The target is a bacterial prohead serine protease domain-containing protein.

Target sequence: MAGKNGDALGTVWGWASTEALDSQGDIISTGAVKEALGAYSRWRNVREMHEPRAIGVASHLSLMPKGLLVGADIYDKKCWDKIKRGIYKGFSVGGVVTSKRPRNFEGKTVDVITGMTIAEISVVDQPANPEAGFILVCERKE

Starting minibinder sequence: MVKMYFAEGGAKLLEEVLKMILSKEDFKKFKKKKKEMKKKGESEEAFHKYLFKLFKKFIEEEEE

Folding the sequences together gives this model.
Amino acid sequence: MAGKNGDALGTVWGWASTEALDSQGDIISTGAVKEALGAYSRWRNVREMHEPRAIGVASHLSLMPKGLLVGADIYDKKCWDKIKRGIYKGFSVGGVVTSKRPRNFEGKTVDVITGMTIAEISVVDQPANPEAGFILVCERKE
Amino acid sequence: MVKMYFAEGGAKLLEEVLKMILSKEDFKKFKKKKKEMKKKGESEEAFHKYLFKLFKKFIEEEEE
């Protein structure tokens, strides 16, 4: 769909978060995301590699039983090229953990994040969450 | 005009998403249609276009 000003180069879809064990040894509970989503929804800022610079907007946010599905409109050409080339492979949430508790999970102690803020959602080369890879790329064509 | 394509492994992930956004009734219809398309020897590209159609409908409903 063509926008009015500053049309996005396209939209990339995927899971921003699920309850999978991530590479940091954390599980982000869906409850923590639900609590954080209201505030994030007012800004919808999308960054790349967690750098303090917005390159897109989370035009779609859907909290589902599995997790947070995001559709991110990308306006930065270099970022978009990296998505198309597969250099960027998925999403990662960034924010502040406000509560967590340890759990025994498959013989290891992991932290379950039970409260957090979401300061941004990024496109990244290696999502910490193994389920946060991109699903669908929707490129705008003239 | 929008060109849609799947990221690596994305088609199976989209089927998981469809299971969550479609009613049980509509998901059963989806599974039946998938089976019929496979039986008829329809291409992977044709099946992907069907997936895109269903997902576009979800996007449009969210925007309303």

All structures and outcomes described here are computed predictions, and none comes from an experiment.

Is the predicted effect of the binder substitutions E16K, V17F, F55M and F58N on affinity positive, negative or null? Strongly negative, so the starting design stays. Binder Glu16 originally forms a salt bridge with target Lys66, while binder Val17, Phe55 and Phe58 cover the target's Trp13, Trp15, Met64, Leu69 and Leu136. The variant cannot be placed reliably. Charge repulsion and disturbed hydrophobic packing are both plausible causes.

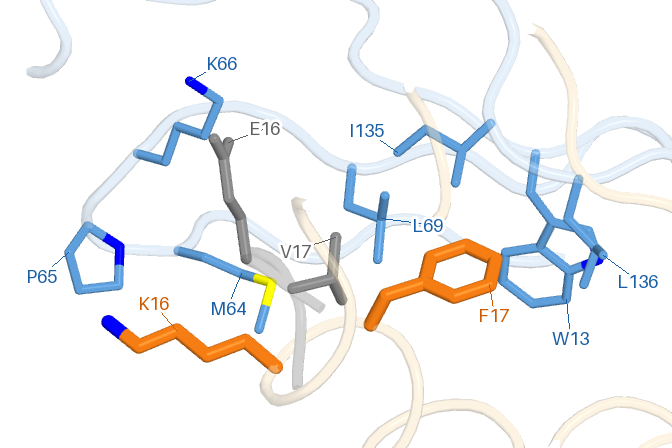
V17F and E16K, with old side chains in gray, new ones in orange and target residues, including Met64, Lys66 and Leu69, in blue. In every panel, a dashed line is a polar contact in that particular model; the description keeps to bonds found in a majority of the models.

Would a variant with M4F, A7W, M20K and E63Y be expected to bind better or worse than the starting design? Far worse, and it is dropped. Binder Ala7 sits against target Phe134 and Ile135, where tryptophan may not fit, and binder Met20 touches target Trp15, Met64 and Lys66, an awkward setting for a positive charge. Without a dependable model of the complex, no single substitution can be blamed.

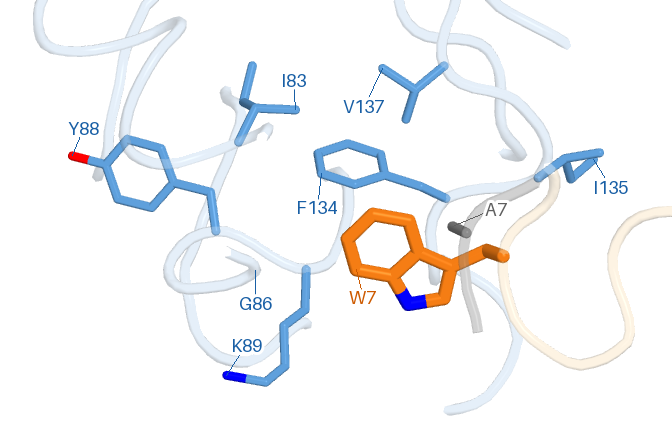
A7W beside target Phe134, Ile135 and Val137.

What do M4W, F6L, F55Q and E62Y do to the binder's predicted affinity? They lower it sharply and are discarded. Binder Met4, Phe6 and Phe55 converge on target Leu136 from a strand, a loop and a helix. No clear binding mode emerges for the variant, perhaps because this cluster is reshaped and given a polar glutamine at once.

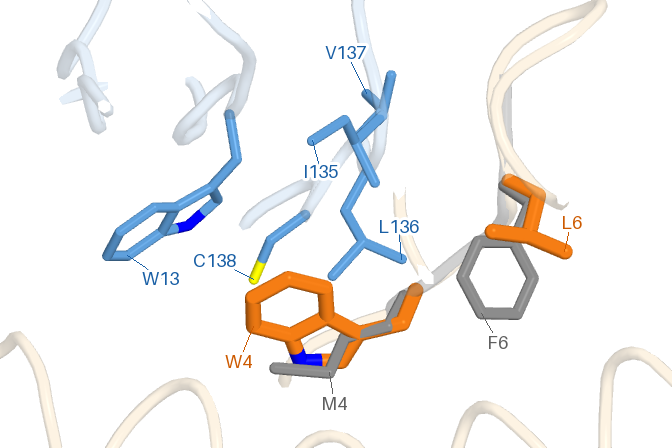
M4W and F6L near target Trp13, Leu136 and Cys138.

Does I59L make this a better binder in the prediction? No, a worse one, so the starting design stands. In the binder's third helix, Ile59 touches target Trp13 and His60, whereas leucine keeps only Trp13. The side chains are equal in size, so the different branching and lost histidine contact may explain the cost in this setting.

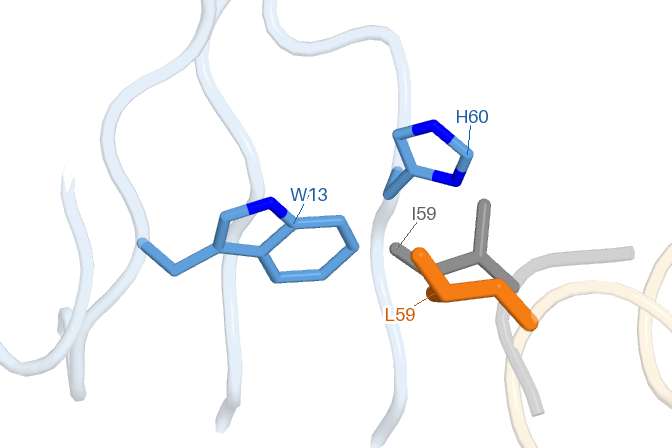
I59L with target Trp13 and His60.

Is the variant with M4V and F52I predicted to be a stronger or weaker binder than the starting design? Weaker, and neither substitution is kept. Binder position 4 still touches target Leu136 and Cys138, and binder position 52 still reaches Leu136. The contacts do not explain the decline, though the smaller side chains may fill the space less fully.

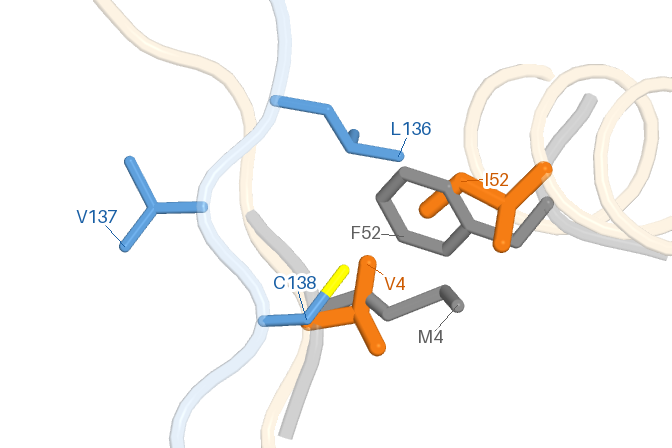
M4V and F52I against target Leu136, Val137 and Cys138.

Is the variant with K3E and A7P expected to bind more tightly than the starting design? Yes, more tightly, and it becomes the best design so far. Binder Glu3 keeps the backbone hydrogen bond to target Glu139 and the contact with target Lys141, whose charge may suit it. In the binder's loop, Pro7 gives up alanine's packing and backbone hydrogen bond with target Ile135, but retains Phe134 and adds Leu136 and Val137. Binder Phe52 also gains target Cys138. Either substitution could account for the improvement.

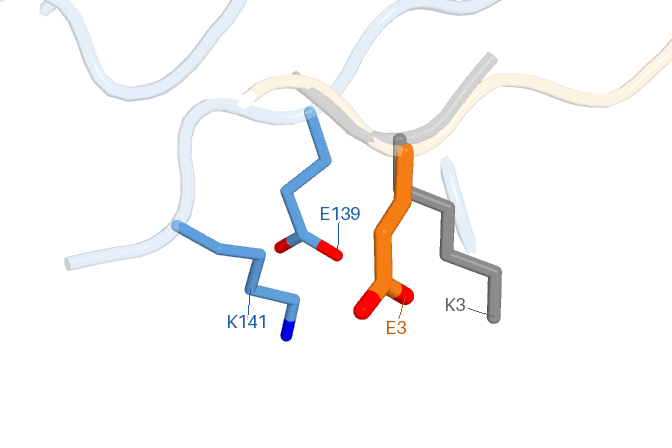
K3E alongside target Glu139 and Lys141.

Is the computed effect of V2S, Y5M, P7W and K56V on affinity positive, negative or null? Strongly negative, and all are rejected. Binder Val2, Tyr5 and Pro7 lie along the target stretch from Phe134 to Cys138, while binder Lys56 makes no lasting contact. The variant's placement is uncertain, as in the earlier round with tryptophan at position 7. That suggests crowding, although neither round isolates it.

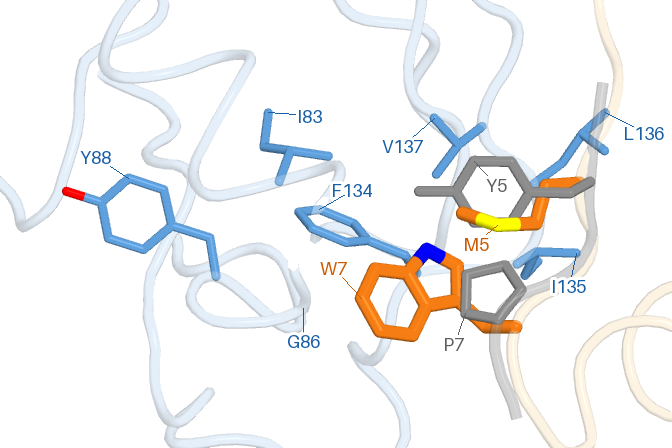
P7W and Y5M near target Ile83, Phe134, Leu136 and Val137.

Would the G10W variant be expected to bind better or worse than the best design so far? Far worse, so glycine stays. Gly10, in the binder's first helix, only grazes target Phe134 and Ile135, yet tryptophan there leaves no convincing bound arrangement. The lack of a side chain probably lets the helix approach the target closely.

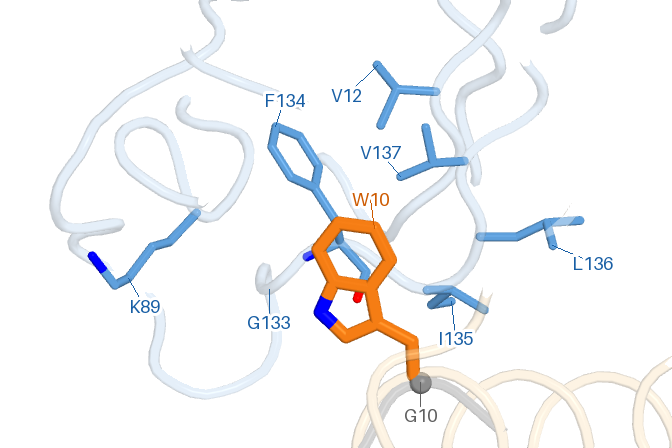
G10W overlaid on the earlier design's pose, near target Gly133, Phe134 and Ile135.

What do L14A and K56N do to the modelled affinity? They lower it and are set aside. Binder Leu14 rests on target Ile135, which alanine scarcely reaches, and binder position 56 has no stable contact before or after. Elsewhere, binder Pro7 and Phe58 gain contacts while Phe52 and Phe55 lose some. Reduced hydrophobic cover at position 14 seems the likelier cause.

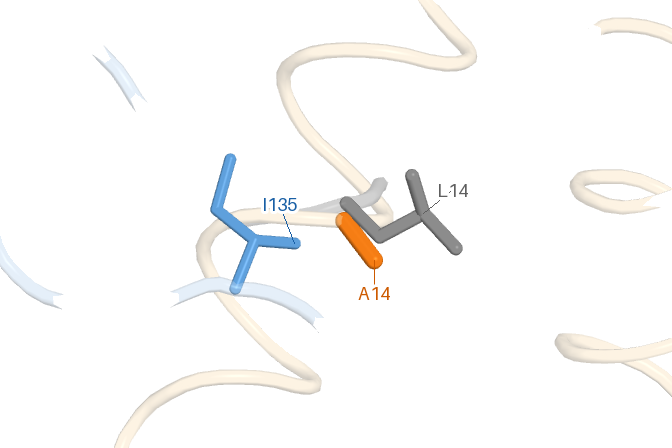
L14A next to target Ile135.

Do M1F, E3T, F55Y and E63R make this a better binder in the prediction? No, a much worse one, and none is retained. Binder positions 1 and 3 keep their backbone hydrogen bonds, and binder Tyr55 still meets target Trp13, Leu69 and Leu136. Binder position 63 loosens from target His60, and binder Pro7 loses target Leu136. These modest shifts hardly explain so large a drop, though burying the tyrosine hydroxyl may contribute.

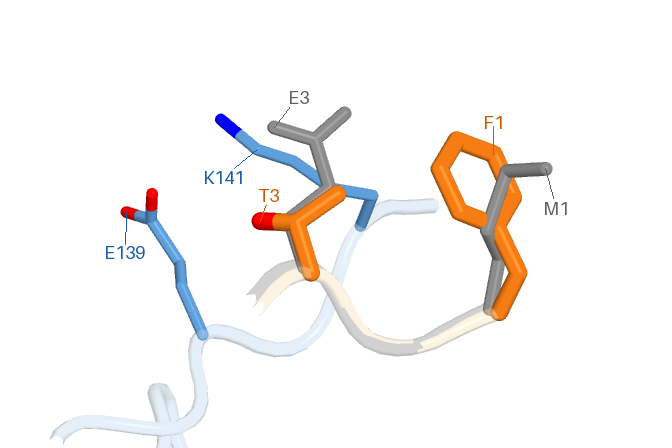
E3T and M1F with target Glu139 and Lys141.

Is the variant with P7V, A11R, F55L and E62D predicted to be stronger or weaker than the best design so far? Much weaker, so it is dropped. It replaces two binder rings that touch target Leu136, shortens the glutamate that hydrogen-bonds to target Ser62, and puts a long, charged arginine near target Ile135. Any of these could hurt, and the modelled complex is too uncertain to tell which.

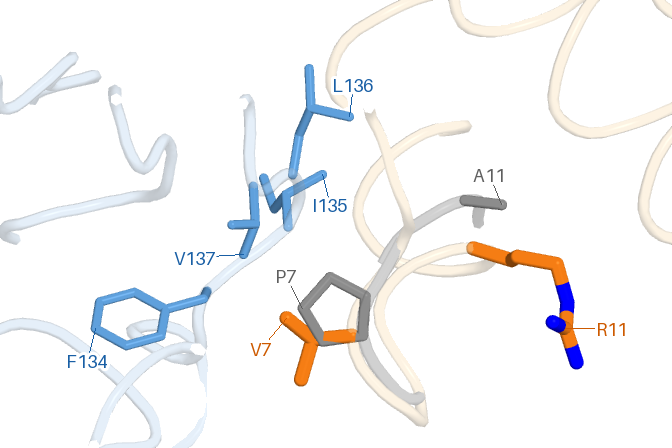
P7V and A11R beside target Phe134, Ile135, Leu136 and Val137.

Is the L14Q variant expected to bind more tightly than the best design so far? No, far less tightly, and leucine remains. Glutamine makes only glancing contact with target Ile135, and the binder shifts. Among other gains, its Ala11 forms a backbone hydrogen bond with target Phe134, but its Glu16 loses the salt bridge to target Lys66 and its Met20 leaves target Trp15 and Lys66. A sizeable nonpolar side chain at position 14 appears to hold this helix in place.

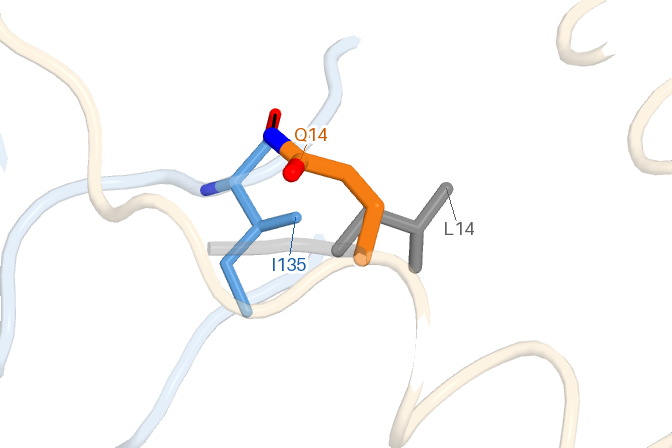
L14Q next to target Ile135.

Is the predicted effect of L13M on affinity positive, negative or null? Positive, making this the best design so far. Both side chains lie against target Ile135, and the only other change is a lost hydrogen bond between binder Glu62 and target Ser62. The contacts leave the gain unexplained, though flexible methionine may fit the surface more closely.

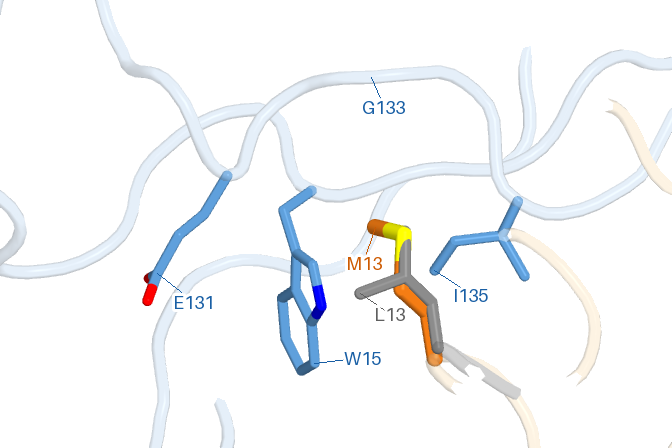
L13M among target Trp15, Glu131, Gly133 and Ile135.

Would a variant with M4F, L14M, F58W and I59L be expected to bind better or worse than the best design so far? Better, and all four are carried forward. Binder Met14 reaches target Leu136 as well as Ile135. The others keep their target partners: Leu136 and Cys138 for Phe4, Met64 for Trp58, and Trp13 for Leu59. Fuller packing may outweigh the contacts lost between binder Val17 and target Met64 and between binder Glu63 and target His60.

No substitution earns individual credit, since M4F also appeared in a losing combination and I59L was unfavorable alone. Binder Ile59 enters this round already lacking its contact with target His60, so leucine may now cost less.

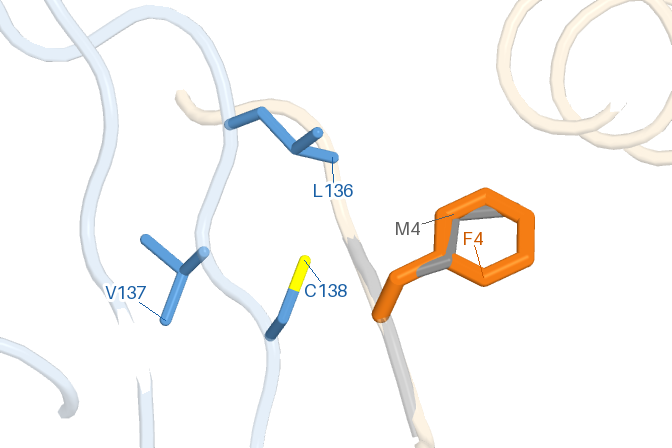
M4F against target Leu136, Val137 and Cys138.

What do V2R, G10V, M13K and E16L do to the computed affinity? They lower it greatly and are rejected. Charged side chains replace binder Val2 and Met13, which touch target Cys138 and Ile135 respectively. The variant also adds bulk at position 10 and removes the acidic partner of target Lys66. Each is a plausible liability, but there is no trustworthy pose to distinguish them.

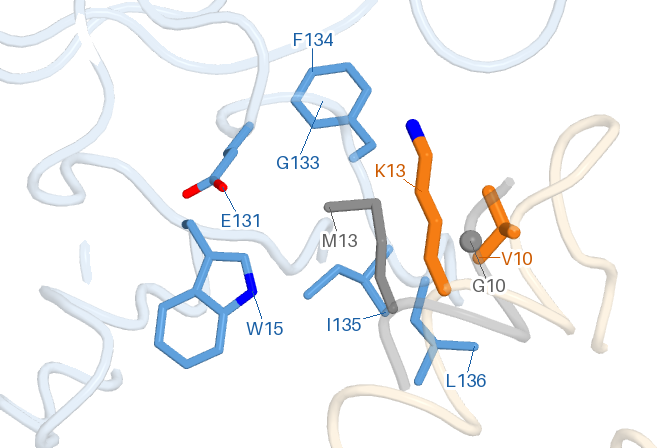
M13K and G10V near target Trp15, Gly133, Phe134 and Ile135.

Do Y5S and F6A make this a better binder in the prediction? No, a far worse one, so both aromatic residues stay. Binder Ser5 preserves the backbone hydrogen bond to target Val137 but loses tyrosine's packing there. Binder Ala6 gives up target Leu136, as does the neighboring Pro7. Backbone pairing apparently needs support from the side chains.

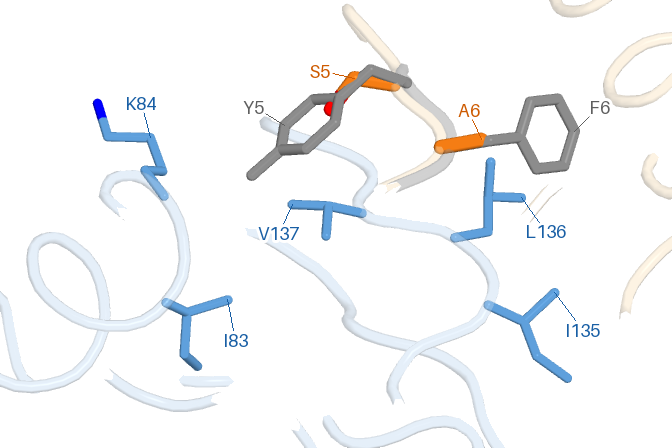
Y5S and F6A with target Ile83, Lys84, Leu136 and Val137.

Is the M20Y variant predicted to be a stronger or weaker binder than the best design so far? Neither, it is about on par, and methionine is kept. Tyrosine covers the same target residues, Trp15, Met64, Pro65 and Lys66, suggesting room for either large side chain. Binder Glu63 gains a hydrogen bond to target His60, while binder Phe55 loses target Leu69.

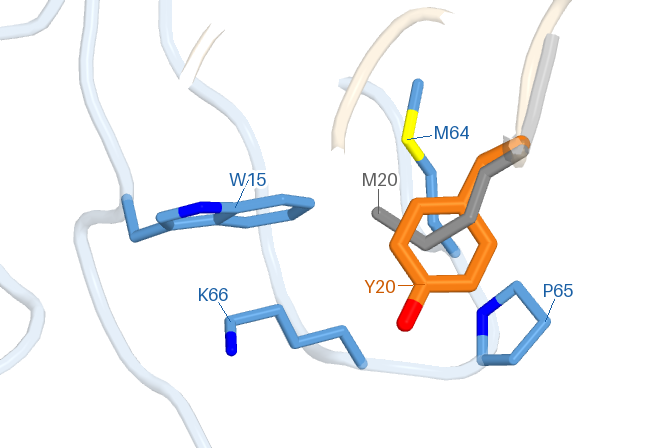
M20Y beside target Trp15, Met64, Pro65 and Lys66.

The best design overall carries K3E, M4F, A7P, L13M, L14M, F58W and I59L, and is predicted to bind far better than the starting design.

Final sequence: MVEFYFPEGGAKMMEEVLKMILSKEDFKKFKKKKKEMKKKGESEEAFHKYLFKLFKKWLEEEEE

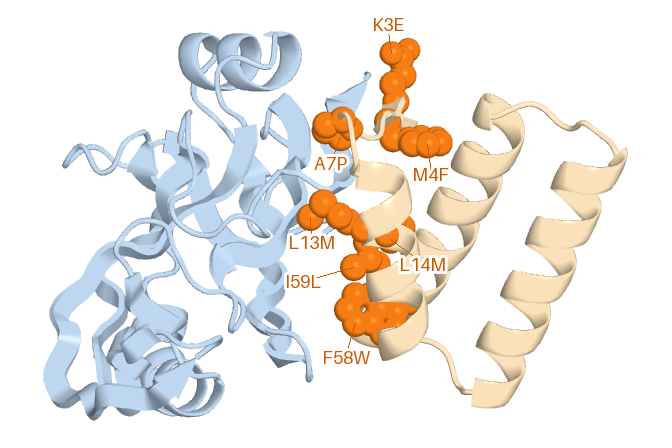
The final complex, with the target in pale blue, the binder in pale orange and side chains that differ from the start as orange spheres.

What does this target want from a binder? The predictions favor a strand whose positions 1, 3 and 5 pair with the backbone of target Lys141, Glu139 and Val137. Nonpolar and aromatic side chains support that pairing, with binder Val2, Phe4, Tyr5, Phe6 and Pro7 lying along target Phe134 to Cys138.

In the binder's first helix, they favor glycine at 10 and substantial nonpolar side chains at 13 and 14, both methionine in the best design, against target Ile135. Binder Glu16 pairs with target Lys66, while Val17, Ile21 and either methionine or tyrosine at 20 cover the target's patch around Trp15 and Met64. From the third helix, binder Phe52, Phe55, Trp58 and Leu59 extend the hydrophobic cover over target Trp13, Met64, Leu69, Leu136 and Cys138.

The predictions argue against bulk at binder position 10, a polar or very small residue at 14, and shrinking positions 4 and 52 or 5 and 6 together. Tryptophan at 7, lysine at 13 or 20, and replacements of Glu16 or Phe55 also look risky, although that evidence comes only from combined substitutions.